# Antibody mutations at the strand surface of a HicA toxin

The binder, an antibody Fv, covered a surface of β-strands, their connecting loops and part of a neighbouring helix on a bacterial addiction module toxin of the HicA family. Exposed aliphatic side chains lay there among basic and polar ones. All structures and effects below were computed, not measured, with each outcome resting on a model's assessment of the predicted interface.

Target: MPRIPGVNHLDAVRALEKVGFRIIRQGKHIIMSDGVRQVALPRHNPIKAFTMGGIVQDAGLTVAEFRQLLSVRCQRHCVADRLVRRLD

Starting design: VH: QVQLVQSGAEVKKPGSSVKVSCKASGGTFRNYATHWVRQAPGQGLEWMGGILPKFGIEDYNQRFKGRVTITADESTSTAYMELSSLRSEDTAVYYCARESIRRREYPGFAYWGQGTLVTVSS VL: DIVMTQTPLSLSVTPGQPASISCRSSQSLVALNGNNLLHWYLQKPGQSPQLLIYFVSNRASGVPDRFSGSGSGTDFTLKISRVEAEDVGVYYCMQIVDETPTFGQGTKLEIK

The predicted pose of the binder on its target:
């Protein structure tokens, strides 16, 4: 799995929401789904780099796509067409 | 459709343990969280814990002080809840429930088993 | 744990009349994404609970549009615009925003 260091769980939530994930429940893990895929985010920060890589893979994202989604300047419109279609 | 079938009613003595099963049909078992909720006679609902096999997640209500163990057997699509050191206050109907994540299925506990009465008496 | 307080605990309604059930939480139910993780269940007599409303205001499949939910933060309401005989049972709110999901005490709805 790729390693993506230095990611906080709130930032991961914000990034995943840009591609249609919603929070299903919060517990020790934050469970999110886009209706097709699901991910489990730990509540501790930073999320371990190996764990974050697995989450990105479970979300059906490349590392490059996820890094783009982490940017505060990236809104829905800054992502590839394939990702925008997932929002519908 | 998803159906949850639980094991039958049990009568137990204080200090013993009970293990209730919840067999799922329909859907992909490992993708769904299975939760356990109990209801004492004439009382409300109390969440006990849950398991999500896809991510190896087990969560427990700390009010049970480690007396609850929740497991899953993916090969039989069956979840289990074991409650140890039984007391008379543990007399209740025990439900399993499934959390849904899919677009056509709704979040929250969308599917429930029929319930299993566990009676704890001397 | 987050305490969920329902009022009233019992409600007797003439068929065709509205009903309203309050659910208040001891802490905010706002998730990290700004949504409120609050669901409503109905347990009809002799049955398992069934999901009625999810995420405050969304009706589950097969739930009539006379059921509606509203609220945010710590204050939530379930309304039935015109109560029917099939609506009898116990209504529960539930939060799933922290480590321990908790239910309200339940509101028993009966027909006068």
């Amino acid at each position: 799995m790729p390693r993506i260091p230095g990611v906080n769980h709130l930032d991961a939530v914000r990034a995943l929401e840009k591609v249609g994930f919603r929070i299903i429940r919060q517990g020790k893990h934050i469970i999110m789904s886009d209706g097709v895929r699901q991910v489990a985010l730990p509540r501790h920060n930073p999320i371990k780099a190996f764990t974050m890589g697995g989450i990105v893979q479970d979300a059906g994202l490349t590392v490059a796509e996820f890094r783009q989604l982490l940017s505060v300047r990236c809104q829905r419109h800054c992502v590839a067409d394939r990702l925008v279609r997932r929002l519908d | 459709q998803v159906q949850l079938v639980q094991s039958g009613a049990e009568v137990k003595k204080p200090g013993s343990s009970v293990k209730v099963s919840c067999k799922a049909s329909g859907g992909t078992f490992r993708n769904y969280a299975t939760h356990w909720v109990r209801q004492a006679p004439g009382q409300g609902l109390e969440w006990m814990g849950g398991i999500l096999p896809k991510f190896g997640i087990e969560d427990y209500n700390q009010r049970f002080k480690g007396r609850v163990t929740i497991t899953a057997d993916e090969s039989t699509s069956t979840a289990y809840m074991e409650l140890s050191s039984l007391r008379s206050e543990d007399t209740a109907v025990y439900y399993c429930a499934r959390e849904s994540i899919r677009r056509r299925e709704y979040p929250g506990f969308a599917y429930w088993g029929q319930g299993t009465l566990v009676t704890v008496s001397s | 744990d987050i305490v969920m307080t329902q009022t009233p605990l019992s409600l007797s309604v003439t068929p065709g009349q509205p009903a309203s059930i309050s659910c208040r939480s001891s802490q905010s139910l706002v998730a990290l994404n700004g949504n409120n993780l609050l669901h409503w269940y109905l347990q009809k007599p002799g049955q398992s609970p069934q999901l009625l409303i999810y995420f405050v205001s969304n009706r589950a499949s097969g739930v009539p549009d006379r059921f509606s939910g509203s609220g945010s933060g710590t204050d939530f309401t379930l309304k039935i615009s015109r109560v029917e005989a099939e609506d009898v049972g116990v209504y529960y709110c539930m939060q799933i925003v922290d480590e321990t999901p908790t239910f309200g005490q339940g509101t028993k709805l009966e027909i006068k």

Binder residues are labelled heavy or light, and numbering is sequential along each chain rather than by an antibody scheme. Each variant was made from, and compared with, the best design so far, called the incumbent.

## 1. Light N33M

Light N33, in CDR-L1, hydrogen-bonded to target E17 and lay against E17 and I23. With methionine there, the variant was predicted to bind far worse. No reliable complex emerged, but a long nonpolar side chain probably fitted this partly polar site poorly.

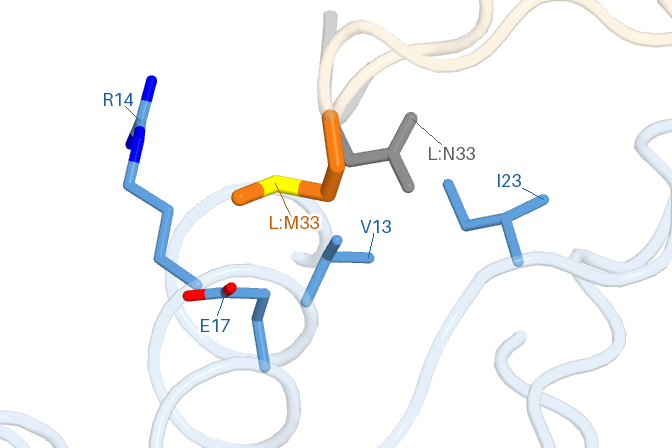
Light N33M near target V13, E17 and I23, with the old side chain gray, the new one orange and target residues blue. Each close-up shows one of several predicted models, with close polar atoms joined by dashes; the text counts only contacts that most of the models share.

## 2. Light F55W

Tryptophan replaced light F55 of CDR-L2, which rested on target R22. Computed binding hardly moved, and phenylalanine stayed. The larger ring still met target R22, although heavy P107 lost its contact with that arginine. Either aromatic residue seemed adequate.

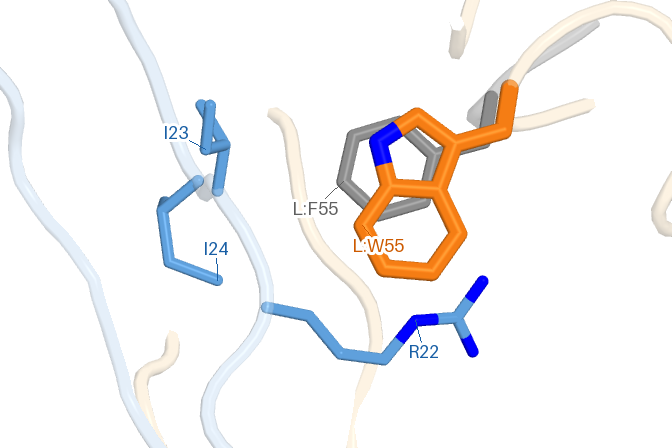
Light F55W beside target R22, I23 and I24.

## 3. Heavy I101L + heavy R102L + light D98S

In CDR-H3, heavy I101 contacted target S33 and Q38, its backbone hydrogen-bonding to S33, while heavy R102 grazed target R22 and G35. Light D98, in CDR-L3, brushed target Q26 and G27. The triple variant ranked far worse. It could not be placed confidently on the target, and no single mutation could be blamed.

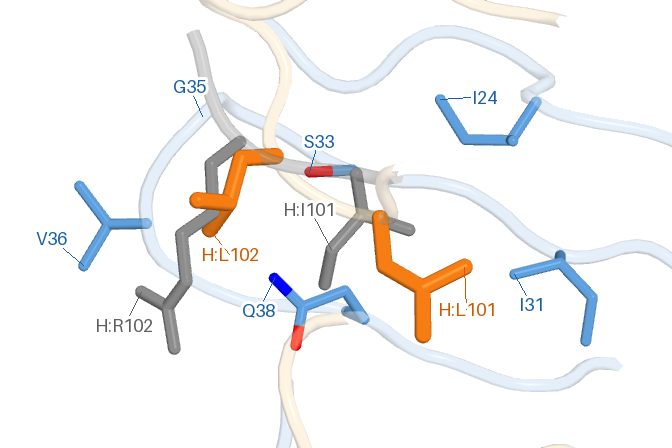
Heavy I101L + heavy R102L near target I24, S33, G35 and Q38.

## 4. Heavy I57D

Heavy I57, in CDR-H2, leaned on target H29. Aspartate was predicted to diminish binding greatly. The binding geometry became uncertain, plausibly because a short carboxylate offered the histidine ring little packing surface and was costly to remove from water.

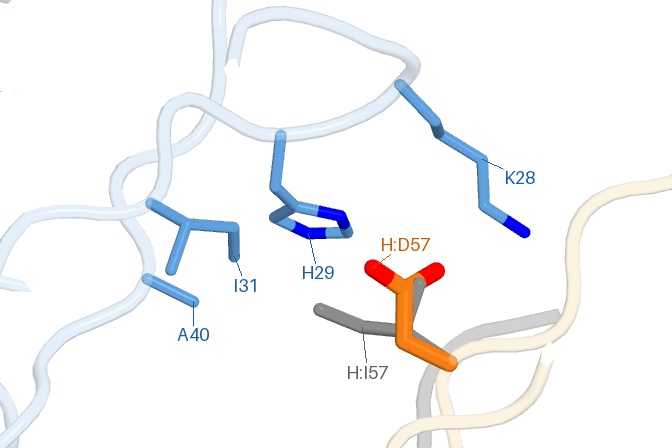
Heavy I57D with target K28, H29, I31 and A40.

## 5. Heavy A33E

Glutamate replaced heavy A33, a CDR-H1 residue just within reach of target R25. Computed binding went down sharply, and no dependable complex was found. Although an acid can pair with arginine, this position may have lacked room for one.

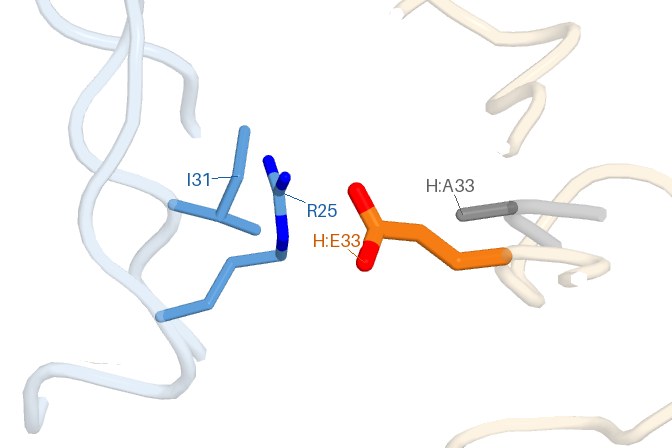
Heavy A33E next to target R25 and I31.

## 6. Heavy L52I + light L32I + light D98L

Heavy L52, in CDR-H2, skimmed target R25, I31 and Q38, as light D98 did target Q26 and G27. Light L32, in CDR-L1, packed against target I30 and made a backbone hydrogen bond to target Q26. Together the mutations ranked far worse. Without a trustworthy structure, the cause remained open: β-branching from either isoleucine or loss of the aspartate could have disturbed a loop.

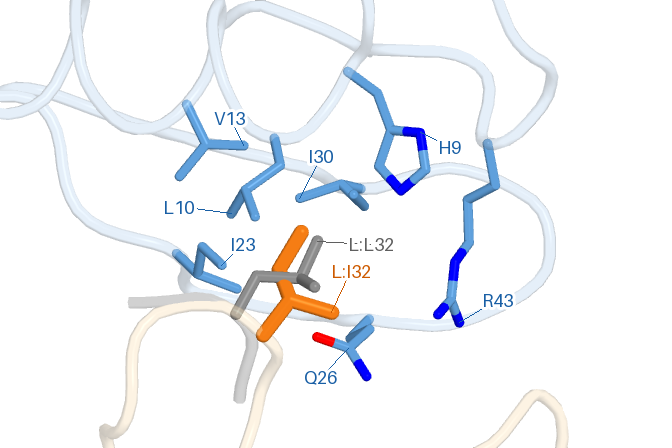
Light L32I among target V13, I23, Q26 and I30.

## 7. Heavy E99W

Heavy E99, in CDR-H3, formed a salt bridge with target R25 and lay against I24 and R25. The tryptophan variant was predicted to bind much worse and had no well-defined placement. Losing the charge pair, adding bulk, or both could have been responsible.

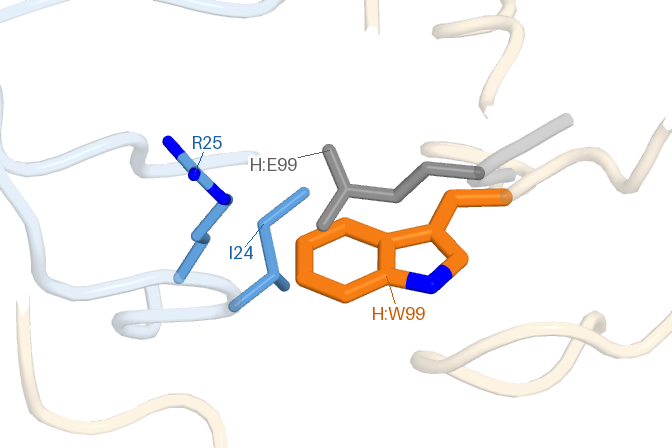
Heavy E99W alongside target I24 and R25.

## 8. Heavy I101S

Serine replaced heavy I101, whose side chain touched target S33 and Q38. Computed binding went up, and this variant became the incumbent. Serine kept the backbone hydrogen bond to target S33, added hydrogen bonds to S33 and Q38, and contacted target I24, while heavy K54 lost its contact with target Q38. A small hydroxyl side chain apparently suited these polar neighbours in this background.

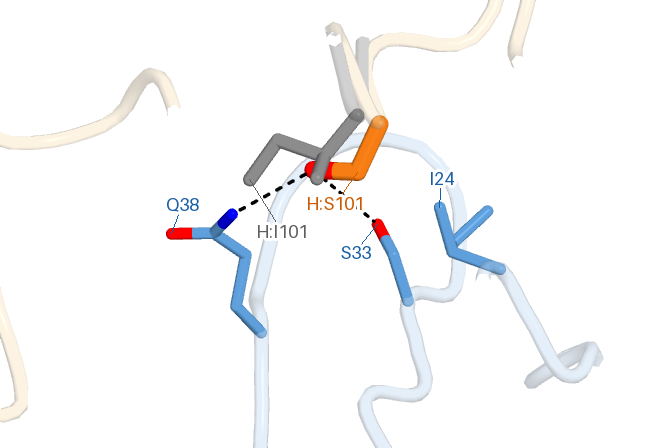
Heavy I101S with target I24, S33 and Q38.

## 9. Light N33D

Light N33, the hydrogen-bond partner of target E17, was changed to aspartate. The mutation was predicted to boost binding and was carried forward. Aspartate gave up that bond but formed a salt bridge with target R22 and a hydrogen bond to the backbone of target I23. Elsewhere, heavy D59 paired with target R25 and heavy K54 regained target Q38, while heavy S101 and light L37 lost some contacts. Unlike methionine, aspartate preserved a compact polar shape, which probably let it reach the strand backbone despite the nearby target acid.

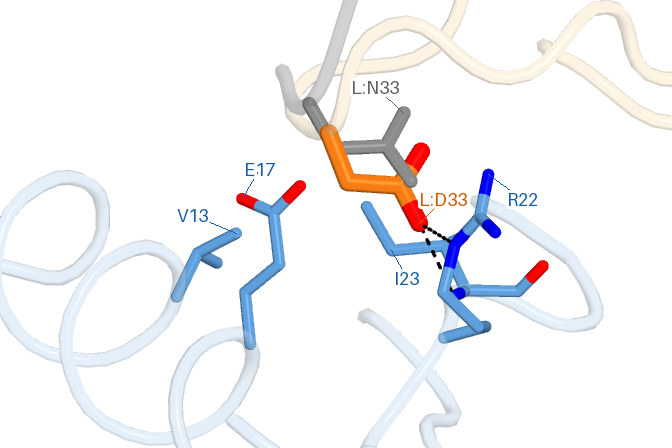
Light N33D near target E17, R22 and I23.

## 10. Heavy S101I

Heavy S101, now holding target S33 through a backbone hydrogen bond alone, was returned to isoleucine. The reversion ranked worse. Packing against target S33 and Q38 returned, and light F55 met target R22, but heavy H35 lost contact with target R25, as did heavy R103 with target G35. Serine's advantage may therefore have lain partly in how surrounding residues settled.

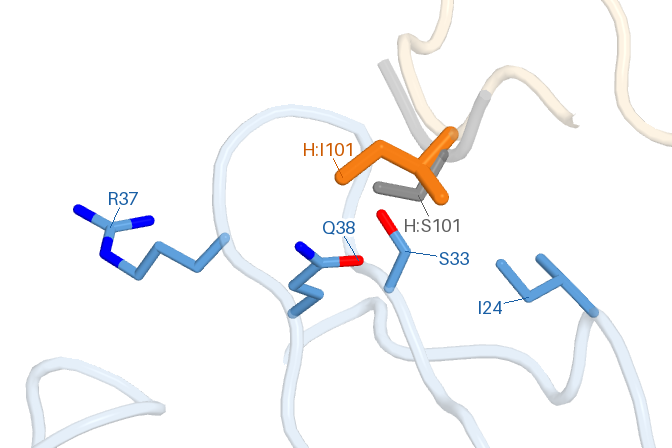
Heavy S101I beside target I24, S33, R37 and Q38.

## 11. Heavy H35R

Heavy H35, in CDR-H1, sat against target R25. With arginine in its place, computed binding went down steeply. The new positive charge lay close to target R25, making repulsion the likely cause. Heavy K54, E99 and R103 also lost packing contacts, though light L37 and F55 gained some.

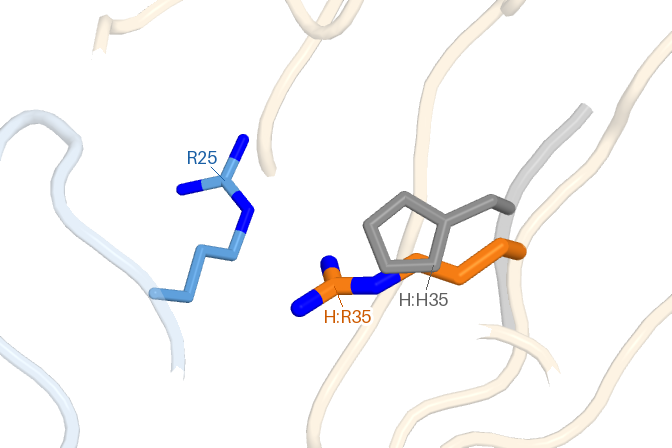
Heavy H35R and target R25.

## 12. Light I96K + light T100P + light P101Y

In CDR-L3, light I96 packed against target R25 and shared a backbone-to-backbone hydrogen bond with target Q26. Light T100 and P101 had no lasting contact with the target. This variant was predicted to bind better and became the incumbent.

Light K96 kept the isoleucine's contacts, and light P100 stayed off the interface. Light Y101 reached target R25 and Q26 and hydrogen-bonded to the Q26 backbone, while light L37 gained target I23. Tyrosine, combining a broad ring with a hydroxyl, was a plausible contributor, but no variant isolated it.

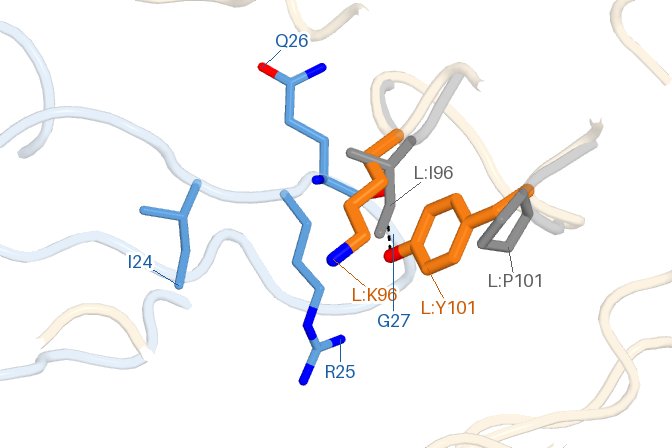
Light I96K + light P101Y along target I24, R25, Q26 and G27.

## 13. Heavy S101I

In the new incumbent, heavy S101 touched target I24 and hydrogen-bonded to target S33 through both backbone and side chain. Isoleucine left computed binding essentially unchanged, and serine was retained. Isoleucine kept the backbone bond and packed against target S33 and Q38. The neighbouring contacts survived, unlike in variant 10, which may explain why the same mutation fared differently.

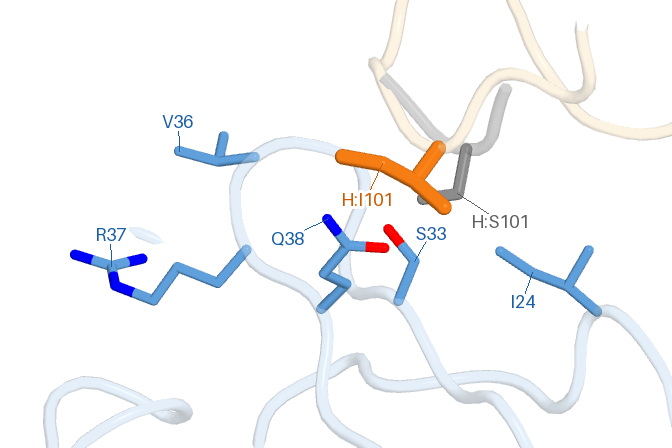
Heavy S101I among target I24, S33, V36 and Q38.

## 14. Heavy S101I + heavy R102D + heavy R103K

Heavy S101 engaged target I24 and S33, heavy R102 grazed target G35 and V36, and heavy R103 shared a backbone hydrogen bond with G35. Mutating all three gave a variant that ranked about level and was not adopted. Its heavy I101 lay against target S33 and Q38, heavy D102 and K103 respectively brushed and packed against target G35, and heavy Y106 reached target R22. New packing may have offset the lost hydrogen bonds.

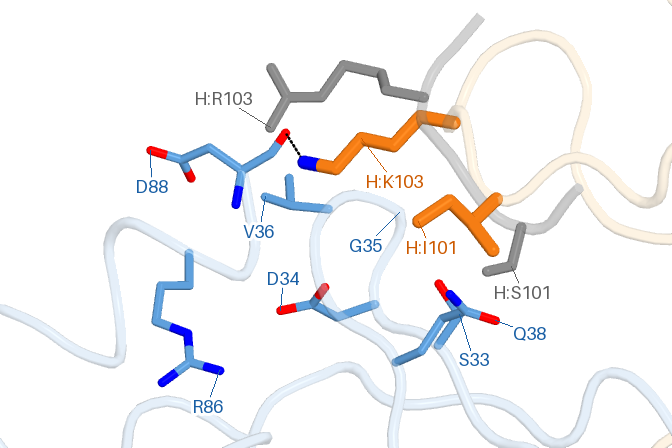
Heavy S101I + heavy R103K near target S33, G35, V36 and Q38.

## 15. Heavy E99D + heavy S101L + light D33T

Heavy E99 contacted target I24 and R25, heavy S101 target I24 and S33, and light D33 target E17 and I23. The combination was predicted to diminish binding. Heavy D99 kept the salt bridge to target R25 but lost its packing. Heavy L101 added contact with target Q38 but lacked the side-chain bond to S33, and light T33 missed the target I23 backbone bond. Any of these losses could have mattered.

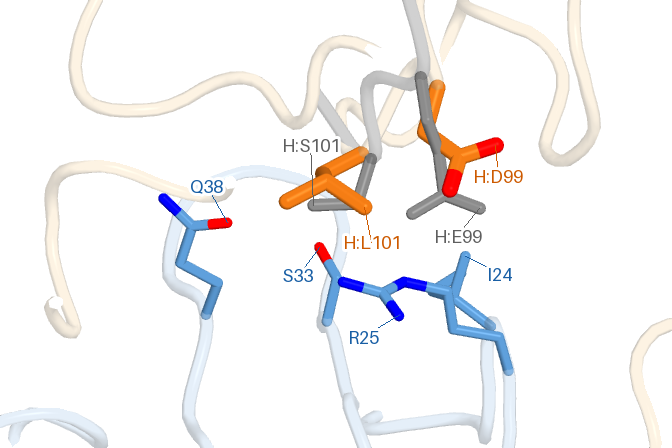
Heavy E99D + heavy S101L with target I24, R25, S33 and Q38.

## 16. Heavy S101I + light D33N + light K96M

Beforehand, heavy S101 hydrogen-bonded to target S33 and light D33 to the target I23 backbone, while light K96 engaged target R25 and Q26. Predicted binding held roughly steady, so the incumbent remained. Heavy I101 met target Q38, light N33 again bonded to target E17, and light M96 reproduced the lysine's contacts. Isoleucine, lysine and methionine all made those contacts, suggesting that they depended on backbone and aliphatic surface more than charge.

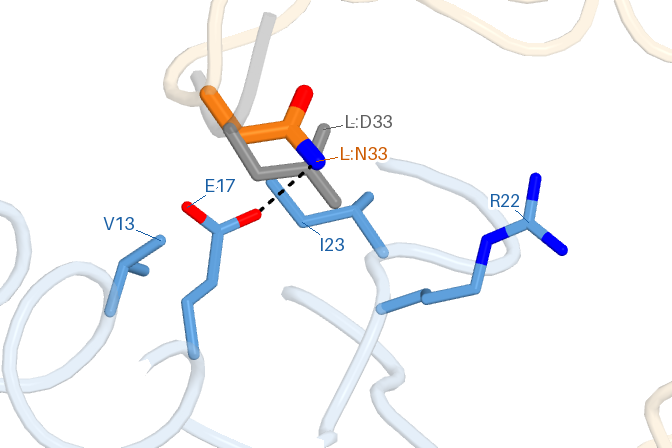
Light D33N beside target V13, E17, R22 and I23.

## 17. Heavy P107G

Glycine replaced heavy P107, a CDR-H3 residue resting on target I24. The variant ranked about the same, and proline stayed. Glycine scarcely reached I24, and light K96 came close to the like charge of target R25. Heavy Y106 may have compensated by contacting target D34 and hydrogen-bonding to the target G35 backbone.

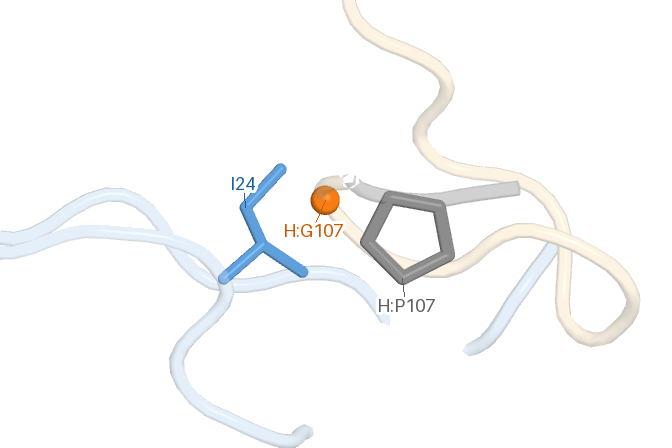
Heavy P107G next to target I24.

## The final design and what this target wants

Variant 12 was the overall best and was predicted to bind far better than the start, with a confidently modelled interface. It carried heavy I101S + light N33D + light I96K + light T100P + light P101Y.

Final design: VH: QVQLVQSGAEVKKPGSSVKVSCKASGGTFRNYATHWVRQAPGQGLEWMGGILPKFGIEDYNQRFKGRVTITADESTSTAYMELSSLRSEDTAVYYCARESSRRREYPGFAYWGQGTLVTVSS VL: DIVMTQTPLSLSVTPGQPASISCRSSQSLVALDGNNLLHWYLQKPGQSPQLLIYFVSNRASGVPDRFSGSGSGTDFTLKISRVEAEDVGVYYCMQKVDEPYTFGQGTKLEIK

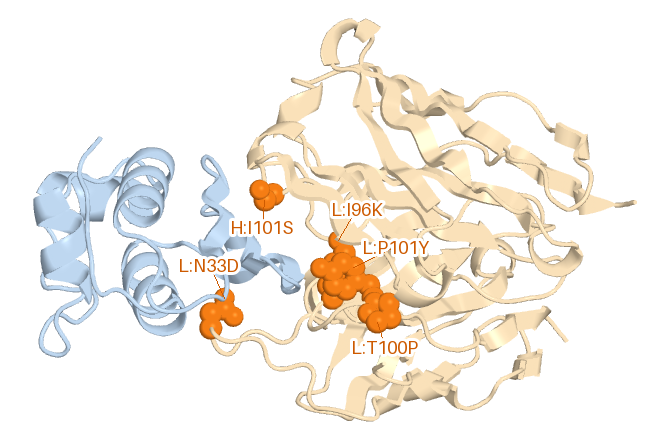
The whole final complex, with the target pale blue, the binder pale orange and side chains that differ from the start as orange spheres.

The predictions favored a binder built around target R25, with acids at heavy 59 and 99 pairing with its charge, and heavy H35 and light L37, K96 and Y101 packed around it. They also favored hydrogen bonds to the backbone of the same strand: light K96 and Y101 bonded to target Q26, and the compact polar light D33 to target I23. That aspartate's earlier salt bridge with target R22 did not persist in the final model.

Hydrophobic side chains covered the surrounding surface, with heavy F55 on target Q38 to A40, heavy I57 on target H29 and light L32 on target I30. Near target S33, serine at heavy 101 matched or outranked isoleucine, depending on the background. Light 55 tolerated a larger ring, and heavy 107 tolerated glycine.

The predictions argued against crowding target R25, placing arginine beside it at heavy 35, or trading its heavy 99 partner for a bulky aromatic. They also disfavored methionine at light 33 and acids at heavy 33 or 57. Even on this basic surface, negative charge appeared useful only where the side chain also fitted.